# Side-chain swaps in a nanobody against an RmlC-like cupin

The target is an RmlC-like cupin from the fungal family Mycenaceae, possibly one domain of a larger protein. The site spans several strands and neighbouring loops, where hydrophobic side chains lie among charged and polar ones.

Target sequence: MLSLVTIVTLASLVGSSWSAAAGSPADVVAKLRDAPTAVDRVNVLAKDEQFVFNFFDPAAKATTGKGGKVILANAATFPAVVGNGAAMAIGILEPCGMNTPHTHPRATEIQYNVNGTIRTGMITENGARFVMTDLKPGEMTIFPQGSIHFQINEGCDPALFVAALNSEDPGALQVAQRFLGLPPDIVAATLGDIGVEEVLGVEAIIPDSVSLGTDECLKRCGLKRTSQPTDQRQPRVSGNAFPSGVTASKWPIASDYKN

Starting nanobody, 119 residues: QVQLQESGGGLVQSGGSLRLSCAASRNILDFVNMGWYRQAPGNQRELVASIWVDGELFYVDSVKGRFTISRDIAENTVYLQMNSLNPEDTAVYYCKGMKLVLPLAVDYWGKGTQVTVSS

Modelled complex:
């Protein structure tokens, strides 16, 4: 038990690199998931500070890109939500910034616009009409669970939104990034036999989750899309790998088609 | 009452440098975003650079690599270091602070400082 006191002392000296007061989020989550009741979960969280999440903490984990960032308070980043079926996010969209089309596999999302005009659109399932809205400050919208949806700041100033989700672990499936992670011959056939080389070409230029939006917005705001190659062209999302037991010789991938 | 005061503008030759300052009457960490905007004659006011309360920076492409936004929290001041100035940078430069007054955000503006870049 003396090691926790030592860690707290070092964290104070090194600017909070070591937040030992409550243990790591993963350690706390493990205790919460082992707790048999909601009362036990509250008692695991012995300090009032464990019930506060600061979205503007420099150490807060975020999904970041050229278009801004999304900071999510979920079971992993805010253990107090474990067992409570809720999460919250703040979206920061720079001028012309876009949170690219995605789904939340385990949650419905409600979004409240704090600042700027944010354009949203969604497609729920086959047969449902496309929905497009422009949210002004003080307005809200809803994205039913599993809907493909996006947010874009069509303005030339930063915009800010808040979202609440009805799962402590909503998940995210980034549509283009995950789809283009499938075997290239499957993707090519699905896109009308465009050819594997065209698929590999598109895959190489797909942005990260929070990107710059449309060319029209960029021109209107005096911004330019940098098309320069970057070392940021890694797999667009984690999980774009062969299933266990599958090798490159059975399932062609992007690297199989280069040379 | 929140007040923002810009200083450091003036006349400079092409290729020169200026440093703008924005002094706030309140702790600058009370603003979730602070930024520099500019307005040239006949144009709309446009964002140049900003800094979020968590330290994240944003620059428009036309100034990236030439301008640097920074802050001194102890002095409640935000700076814009402008290097390699050209005549297209001529404008009135404004400081803006975005404060959350939930359920909305409120923008506070300075009165502006003139920057003139001669060829």
């Amino acid at each position: 038990m003396l090691s926790l006191v030592t860690i707290v002392t070092l964290a104070s000296l090194v600017g909070s690199s070591w937040s030992a007061a409550a243990g790591s989020p993963a350690d706390v989550v493990a205790k919460l998931r082992d707790a048999p009741t909601a009362v036990d979960r509250v008692n695991v969280l012995a300090k009032d500070e464990q019930f506060v999440f600061n979205f503007f903490d420099p150490a807060a984990k975020a999904t970041t890109g050229k278009g801004g960032k999304v900071i999510l308070a979920n079971a992993a980043t805010f253990p107090a939500v474990v067992g409570n079926g809720a999460a919250m996010a703040i979206g920061i969209l720079e001028p012309c910034g876009m949170n690219t089309p995605h789904t939340h596999p385990r949650a419905t999302e409600i979004q409240y616009n704090v600042n700027g005009t944010i354009r949203t659109g969604m497609i729920t399932e086959n047969g449902a009409r496309f929905v497009m809205t422009d949210l002004k400050p003080g307005e809200m919208t809803i994205f039913p669970q599993g809907s493909i949806h996006f947010q874009i700041n069509e303005g030339c100033d930063p915009a800010l939104f808040v979202a609440a989700l009805n799962s402590e672990d909503p998940g995210a499936l980034q549509v283009a990034q995950r789809f283009l992670g499938l075997p290239p011959d499957i993707v090519a056939a699905t896109l009308g036999d465009i050819g594997v080389e065209e698929v590999l070409g598109v895959e190489a230029i797909i942005p990260d989750s929070v990107s710059l939006g449309t060319d029209e917005c960029l021109k209107r705001c005096g911004l330019k899309r940098t098309s320069q190659p970057t070392d940021q062209r890694q797999p667009r999302v984690s999980g774009n790998a062969f299933p266990s037991g599958v090798t490159a010789s059975k399932w062609p991938i992007a690297s199989d088609y280069k040379n | 009452q929140v007040q923002l005061q810009e200083s450091g503008g003036g006349l400079v030759q092409s290729g020169g440098s200026l440093r703008l300052s924005c002094a706030a009457s309140r702790n600058i960490l009370d603003f979730v975003n602070m930024g520099w905007y500019r307005q040239a004659p006949g144009n709309q006011r446009e964002l140049v650079a900003s800094i979020w309360v968590d330290g994240e920076l944003f620059y428009v492409d036309s100034v990236k690599g030439r301008f640097t936004i920074s802050r001194d929290i102890a002095e409640n001041t935000v700076y814009l270091q402008m290097n390699s100035l050209n005549p297209e940078d001529t404008a009135v430069y404004y400081c803006k602070g975005m404060k959350l007054v939930l359920p909305l955000a409120v923008d506070y503006w300075g009165k502006g400082t003139q920057v003139t870049v001669s060829s």

Numbering runs sequentially along each chain, without an antibody scheme. However believable they look, the structures and binding effects here are computed, not measured. Each mutant is compared with the parent sequence, meaning the best design up to that point.

## Val32 to Ile, Leu104 to Gly

Binder Val32 in CDR1, which rests on target Phe56, becomes Ile. Leu104 in CDR3, which lies against target Pro137, becomes Gly. The mutant ranks lower.

No reliable binding pose emerges. Glycine removes a hydrophobic side chain and loosens the backbone, so it is a plausible culprit, but neither swap is tested alone.

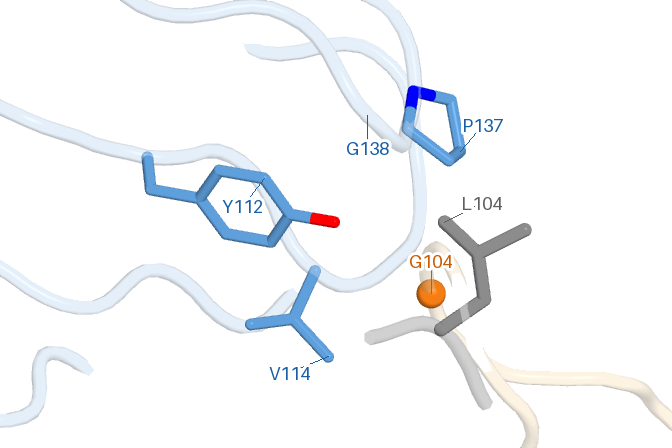
Leu104 to Gly near target Tyr112, Val114, Pro137 and Gly138, with the old side chain gray, the new one orange and target residues blue. The close-ups each come from a single predicted structure, whose polar contacts are dashed; some don't hold up in repeat predictions, and the text doesn't count them.

## Phe58 to His, Pro103 to Ile

In CDR2, binder Phe58 covers target Glu94, Pro95 and Leu223. In CDR3, Pro103 leans on target Tyr112 and hydrogen-bonds to it through the backbone. With His and Ile in their places, the mutant comes out behind in the prediction.

Its placement on the target is uncertain. Histidine's smaller, more polar ring may suit the proline and leucine less well.

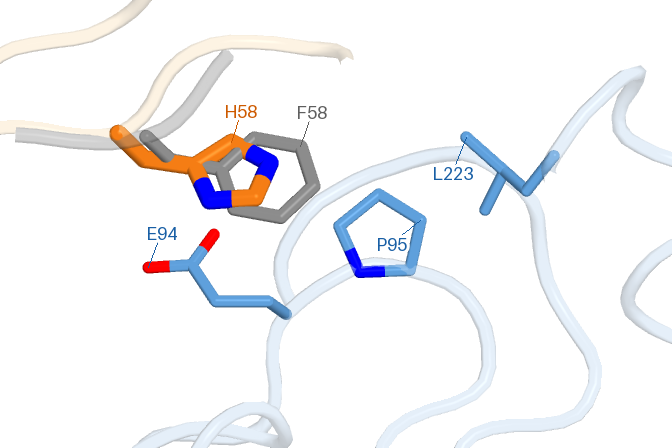
Phe58 to His beside target Glu94, Pro95 and Leu223.

## Val32 to Glu, Ser50 to Asn

Glu replaces binder Val32, which sits against target Phe56, and Asn replaces Ser50 in CDR2, which only grazes target Glu94. The pair is predicted to be strongly deleterious.

There is no dependable pose to inspect. A carboxylate against a phenyl ring probably sheds water without gaining a partner, and Asn may also crowd its surroundings.

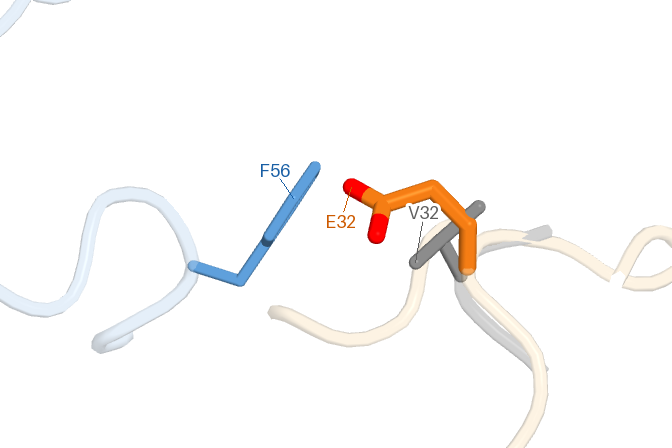
Val32 to Glu beside target Phe56, with the mutant superimposed on the parent's pose.

## Trp52 to Ile, Ala105 to Val

Binder Trp52 in CDR2 contacts target Ile92 and Pro158 and hydrogen-bonds to Glu94, while Ala105 in CDR3 touches target Asn115. Swapping them for Ile and Val gives a mutant that is far inferior by the score.

The model cannot place it convincingly. Ile has neither the indole's broad face nor its NH donor, which could explain the drop, though the branched Val may contribute.

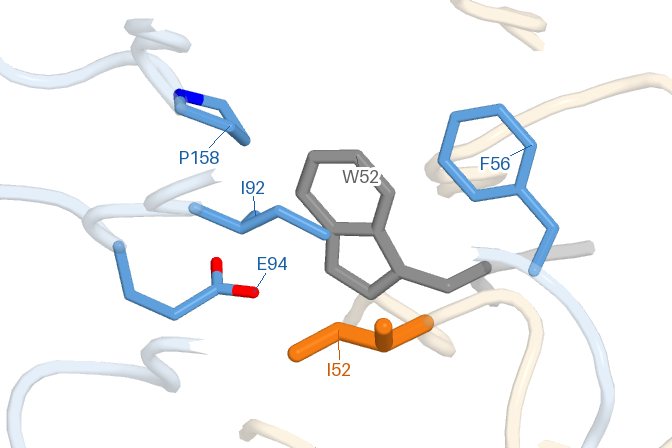
Trp52 to Ile among target Phe56, Ile92, Glu94 and Pro158.

## Val32 to Ile, Asp54 to Asn

Binder Val32 becomes Ile, and Asp54 in CDR2 becomes Asn. Both original residues touch target Phe56, and Asp54 also forms a salt bridge with target Lys69. These swaps are expected to reduce affinity.

Both new residues still reach Phe56, but the salt bridge is gone. Losing the charge pair with no new contact in exchange is the likelier cause.

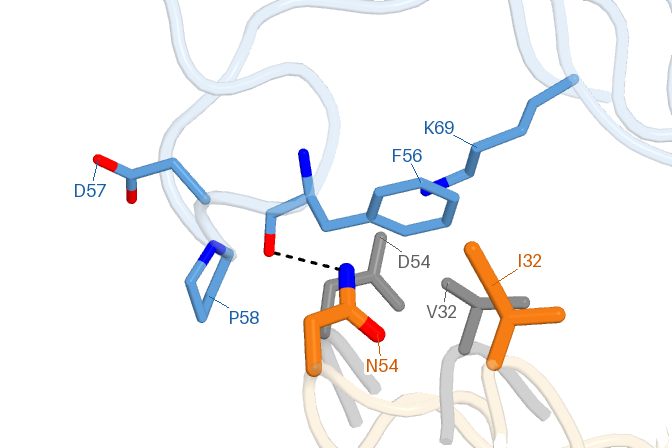
Asp54 to Asn and Val32 to Ile near target Phe56, Asp57, Pro58 and Lys69.

## Asn33 to Thr, Leu104 to Gly

Binder Asn33 in CDR1, which just brushes target Pro158, becomes Thr, and Leu104, the partner of target Pro137, becomes Gly. This mutant ranks much lower.

Its binding mode is unresolved. Both mutants carrying Gly104 fall behind, which suggests that CDR3 tolerates glycine poorly here, although Thr33 may add to the loss.

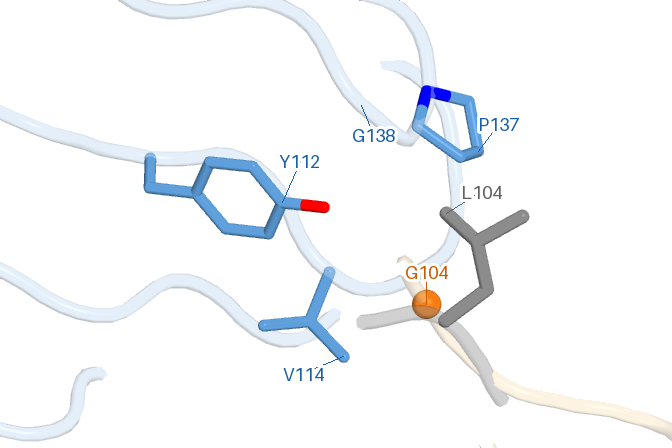
Leu104 to Gly with target Tyr112, Val114, Pro137 and Gly138.

## Phe58 to Met, Ala105 to Met

Methionine replaces both binder Phe58, over target Glu94, Pro95 and Leu223, and Ala105, next to target Asn115. The prediction puts the mutant far behind.

No trustworthy pose is found. A flexible chain may be a poor substitute for a flat ring at 58, and Met may be too long for the space at 105.

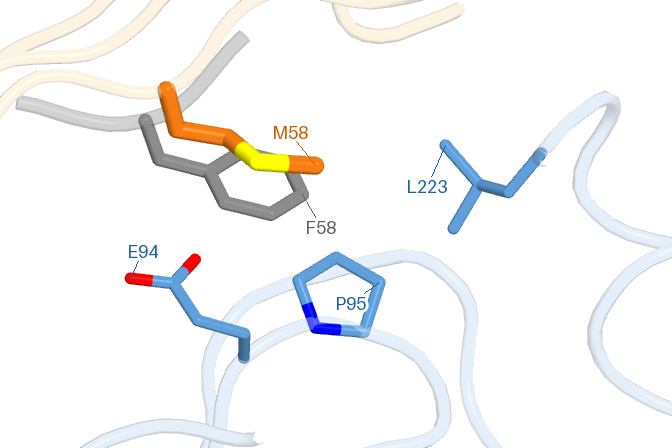
Phe58 to Met beside target Glu94, Pro95 and Leu223.

## Trp52 to Asp, Leu100 to Phe

Asp takes the place of binder Trp52, with its contacts to target Ile92, Glu94 and Pro158. Phe takes that of Leu100 in CDR3, which skims target Phe56, Val114 and Leu160. A large reduction in affinity is expected.

The complex is too uncertain to read. Asp would strip away hydrophobic surface and put a negative charge near Glu94, both probably costly. The effect of Phe100 cannot be separated out.

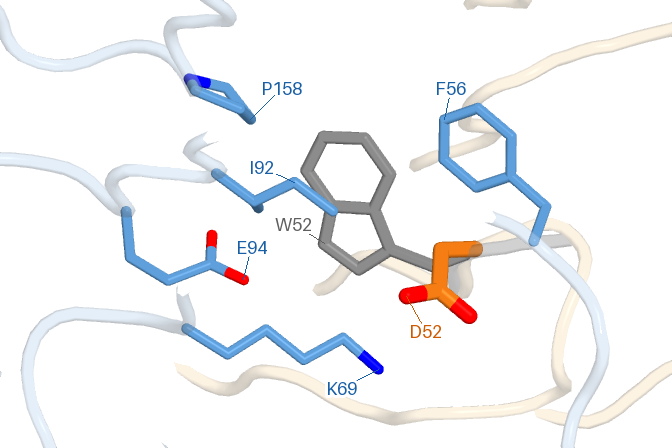
Trp52 to Asp near target Phe56, Lys69, Ile92, Glu94 and Pro158, with the mutant overlaid on the parent's pose.

## Ser50 to Val, Leu100 to Ser

Binder Ser50, at the fringe of target Glu94, becomes Val. Leu100, in light contact with target Phe56, Val114 and Leu160, becomes Ser. The combination is predicted to be highly deleterious.

Again no pose is credible, and such faint original contacts do not explain the size of the loss. These residues may help shape the binder's own loops.

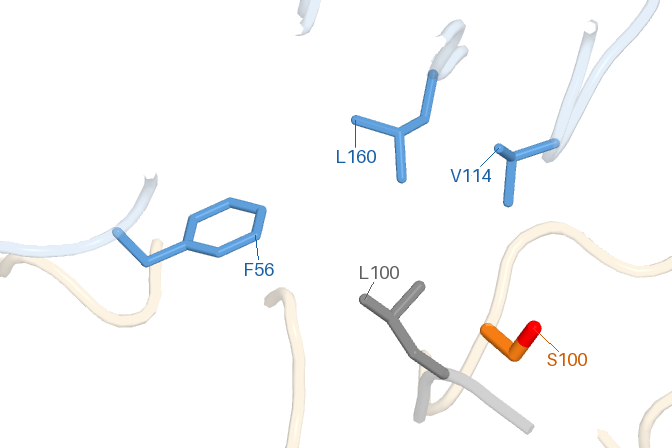
Leu100 to Ser near target Phe56, Val114 and Leu160, with the mutant placed in the parent's pose.

## Asp54 to Trp, Asp107 to Asn

Binder Asp54, which touches target Phe56 and pairs with Lys69, becomes Trp. Asp107 in CDR3, which has no consistent target contact, becomes Asn. The mutant ranks higher and becomes the parent sequence.

Trp54 spreads over target Phe55, Phe56, Lys69, Ile71 and Ile92 and hydrogen-bonds to the Phe55 backbone. Asn107 gains a hydrogen bond to target Asn115. Binder Val32, Met98 and Leu100 also pick up contacts with target Leu160, Pro158 and Phe56, respectively. The added packing and hydrogen bonds together appear to outweigh the lost salt bridge.

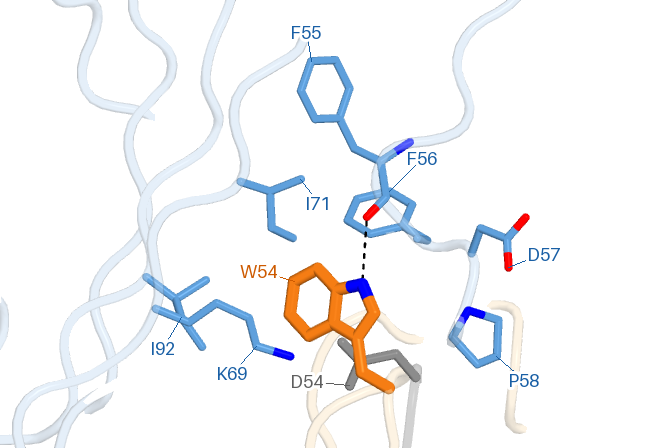
Asp54 to Trp among target Phe55, Phe56, Asp57, Pro58, Lys69, Ile71 and Ile92.

## Glu56 to Ser, Pro103 to Ile

Ser replaces binder Glu56 in CDR2, which forms a salt bridge with target Lys69. Ile replaces Pro103, which in this parent holds target Tyr112 only by a backbone hydrogen bond. The result is superior by the score, and both swaps carry forward.

Ile103 keeps that bond and adds packing against the tyrosine, while Ser56 hardly reaches Lys69. Binder Trp54 gains target Pro58 but leaves Phe55, and Val32 loses target Leu160. Better coverage of Tyr112 may be the benefit. Since Ile103 is tolerated here, His58 looks the more suspect swap in their earlier pairing.

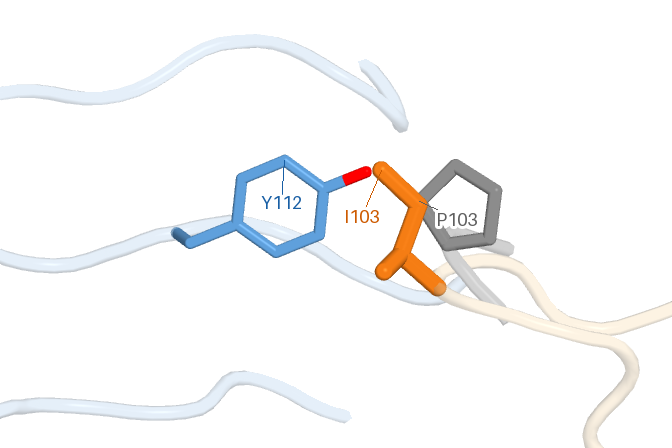
Pro103 to Ile beside target Tyr112.

## Phe58 to Leu, Ile103 to Val

Binder Phe58, on target Glu94, Pro95 and Leu223, becomes Leu, and Ile103, on target Tyr112, becomes Val. The mutant comes out well behind in the prediction.

Val103 keeps both interactions with Tyr112, and Leu58 keeps Glu94 and Pro95 but not Leu223. In the binder framework, Leu47 loses target Pro95, Val60 gains Leu223, and Asp61 trades a hydrogen bond to the Lys224 backbone for a salt bridge. Asn107 also loses its bond to target Asn115. Without the aromatic ring the binder may seat differently, though Val103 could share the blame.

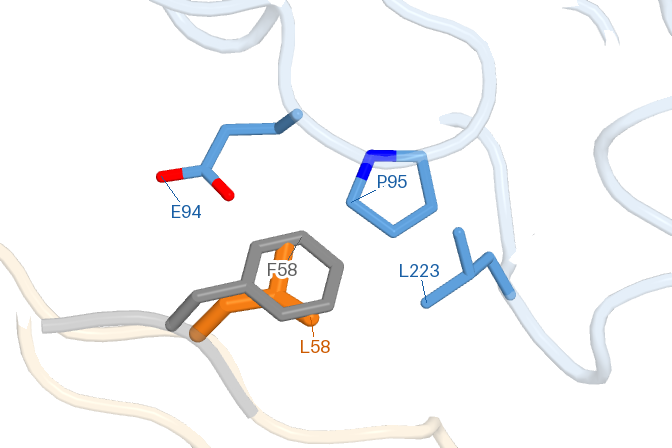
Phe58 to Leu beside target Glu94, Pro95 and Leu223.

## Asn33 to Trp, Trp54 to Asp

Binder Asn33, barely within reach of target Pro158, becomes Trp. Trp54, lying across target Phe56, Pro58, Lys69 and Ile92, returns to Asp. The pair is expected to enhance affinity greatly, and this mutant is the new parent sequence.

Trp33 packs against Pro158, and Asp54 restores the Lys69 salt bridge while still touching Phe56. Binder Ser56 now hydrogen-bonds to Lys69 and Trp52 reaches Phe56, although Leu100 and Leu104 lose target Phe56 and Pro137, respectively. Aromatic rings sit well on proline, so the gain probably reflects that contact together with good polar partners for the lysine.

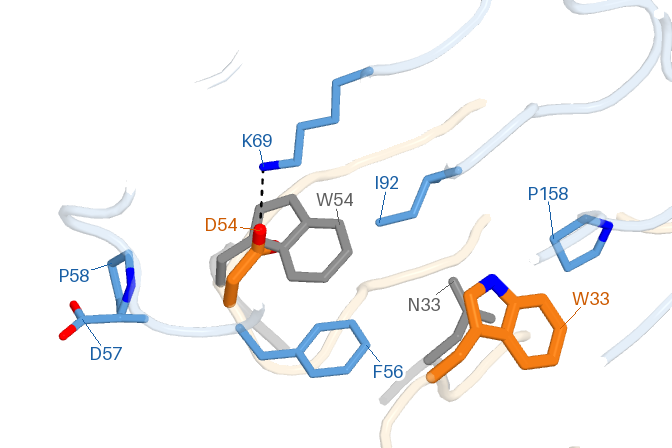
Trp54 to Asp and Asn33 to Trp with target Phe56, Asp57, Pro58, Lys69, Ile92 and Pro158.

## Val32 to Ile, Val53 to Met

Binder Val32 and Val53, both against target Phe56, become Ile and Met. The swaps are predicted to be neutral, so the parent sequence stays.

Both still touch Phe56, while binder Leu100 slips off target Leu160. The phenyl ring seems to accept several hydrophobic partners without rewarding extra bulk. This also supports Asn54 as the liability in its earlier pairing with Ile32.

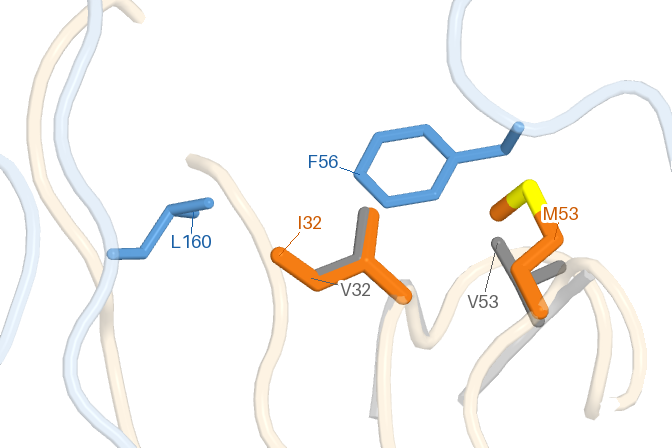
Val32 to Ile and Val53 to Met near target Phe56 and Leu160.

## Trp33 to Ser, Trp52 to Met

Ser replaces binder Trp33, on target Pro158. Met replaces Trp52, which contacts target Phe56, Ile92 and Pro158 and hydrogen-bonds to Glu94. The mutant ranks far lower.

It has no well-defined pose. Removing both indoles presumably uncovers Pro158, and Met cannot supply the hydrogen bond to Glu94.

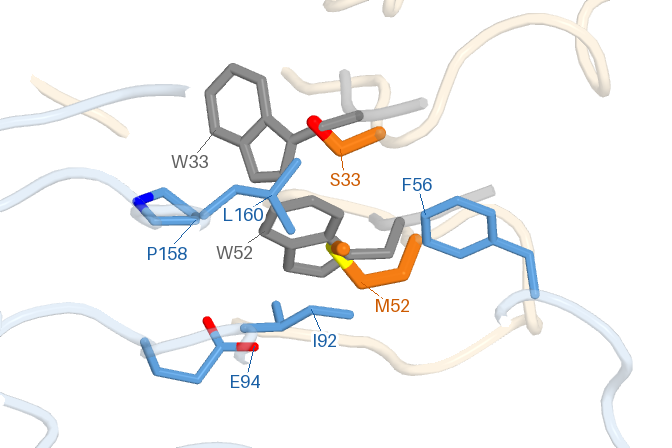
Trp52 to Met and Trp33 to Ser among target Phe56, Ile92, Glu94, Pro158 and Leu160.

## Phe58 to Tyr, Leu104 to Tyr

Tyrosine replaces binder Phe58, on target Glu94, Pro95 and Leu223, and Leu104, which now only grazes target Tyr112 and Val114. The mutant comes out about level in the prediction, and neither swap is kept.

Tyr104 remains peripheral. Tyr58 holds Glu94 and Pro95 but loses Leu223, and binder Asp61 loses Leu223 and its backbone hydrogen bond to target Gly222. Those losses seem to cost little, suggesting that the six-membered ring at 58 matters more than reaching Leu223.

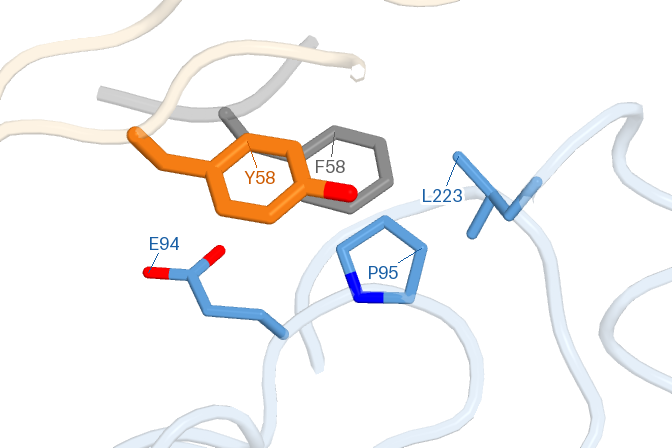
Phe58 to Tyr beside target Glu94, Pro95 and Leu223.

## The resulting design

The best design carries Asn33 to Trp, Glu56 to Ser, Pro103 to Ile and Asp107 to Asn. It ranks far higher than the start, and its interface is predicted with confidence.

Final sequence: QVQLQESGGGLVQSGGSLRLSCAASRNILDFVWMGWYRQAPGNQRELVASIWVDGSLFYVDSVKGRFTISRDIAENTVYLQMNSLNPEDTAVYYCKGMKLVLILAVNYWGKGTQVTVSS

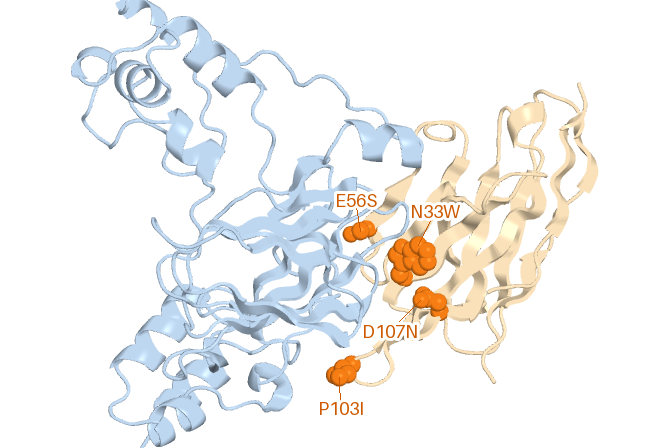
The whole final complex, with the target pale blue, the binder pale orange and side chains that differ from the start as orange spheres.

## What this target wants

Because swaps come in pairs, individual preferences are inferences. The predictions favor an aromatic core on the binder: Trp33 on target Pro158, Trp52 across Phe56, Ile92 and Pro158 with a hydrogen bond to Glu94, and Phe or Tyr at 58 over Glu94 and Pro95.

Around that core, they favor modest hydrophobic residues at binder positions 32 and 53 for target Phe56, and Asp54 with Ser56 for target Lys69. Trp is also workable at 54. In CDR3, Ile103 suits target Tyr112, while Met98, a small Ala105 and Asn107 meet target Asn115. The framework contributes too, with Tyr37 bonding to target Asp157 and Asp61 to the Gly222 backbone.

The predictions argue against replacing Trp52, putting His, Met or Leu at 58, a charge at 32, Asn at 54 or Gly at 104. Every mutant that alters Ser50, Leu100 or Ala105 also falls far behind, so even these modest contacts call for caution.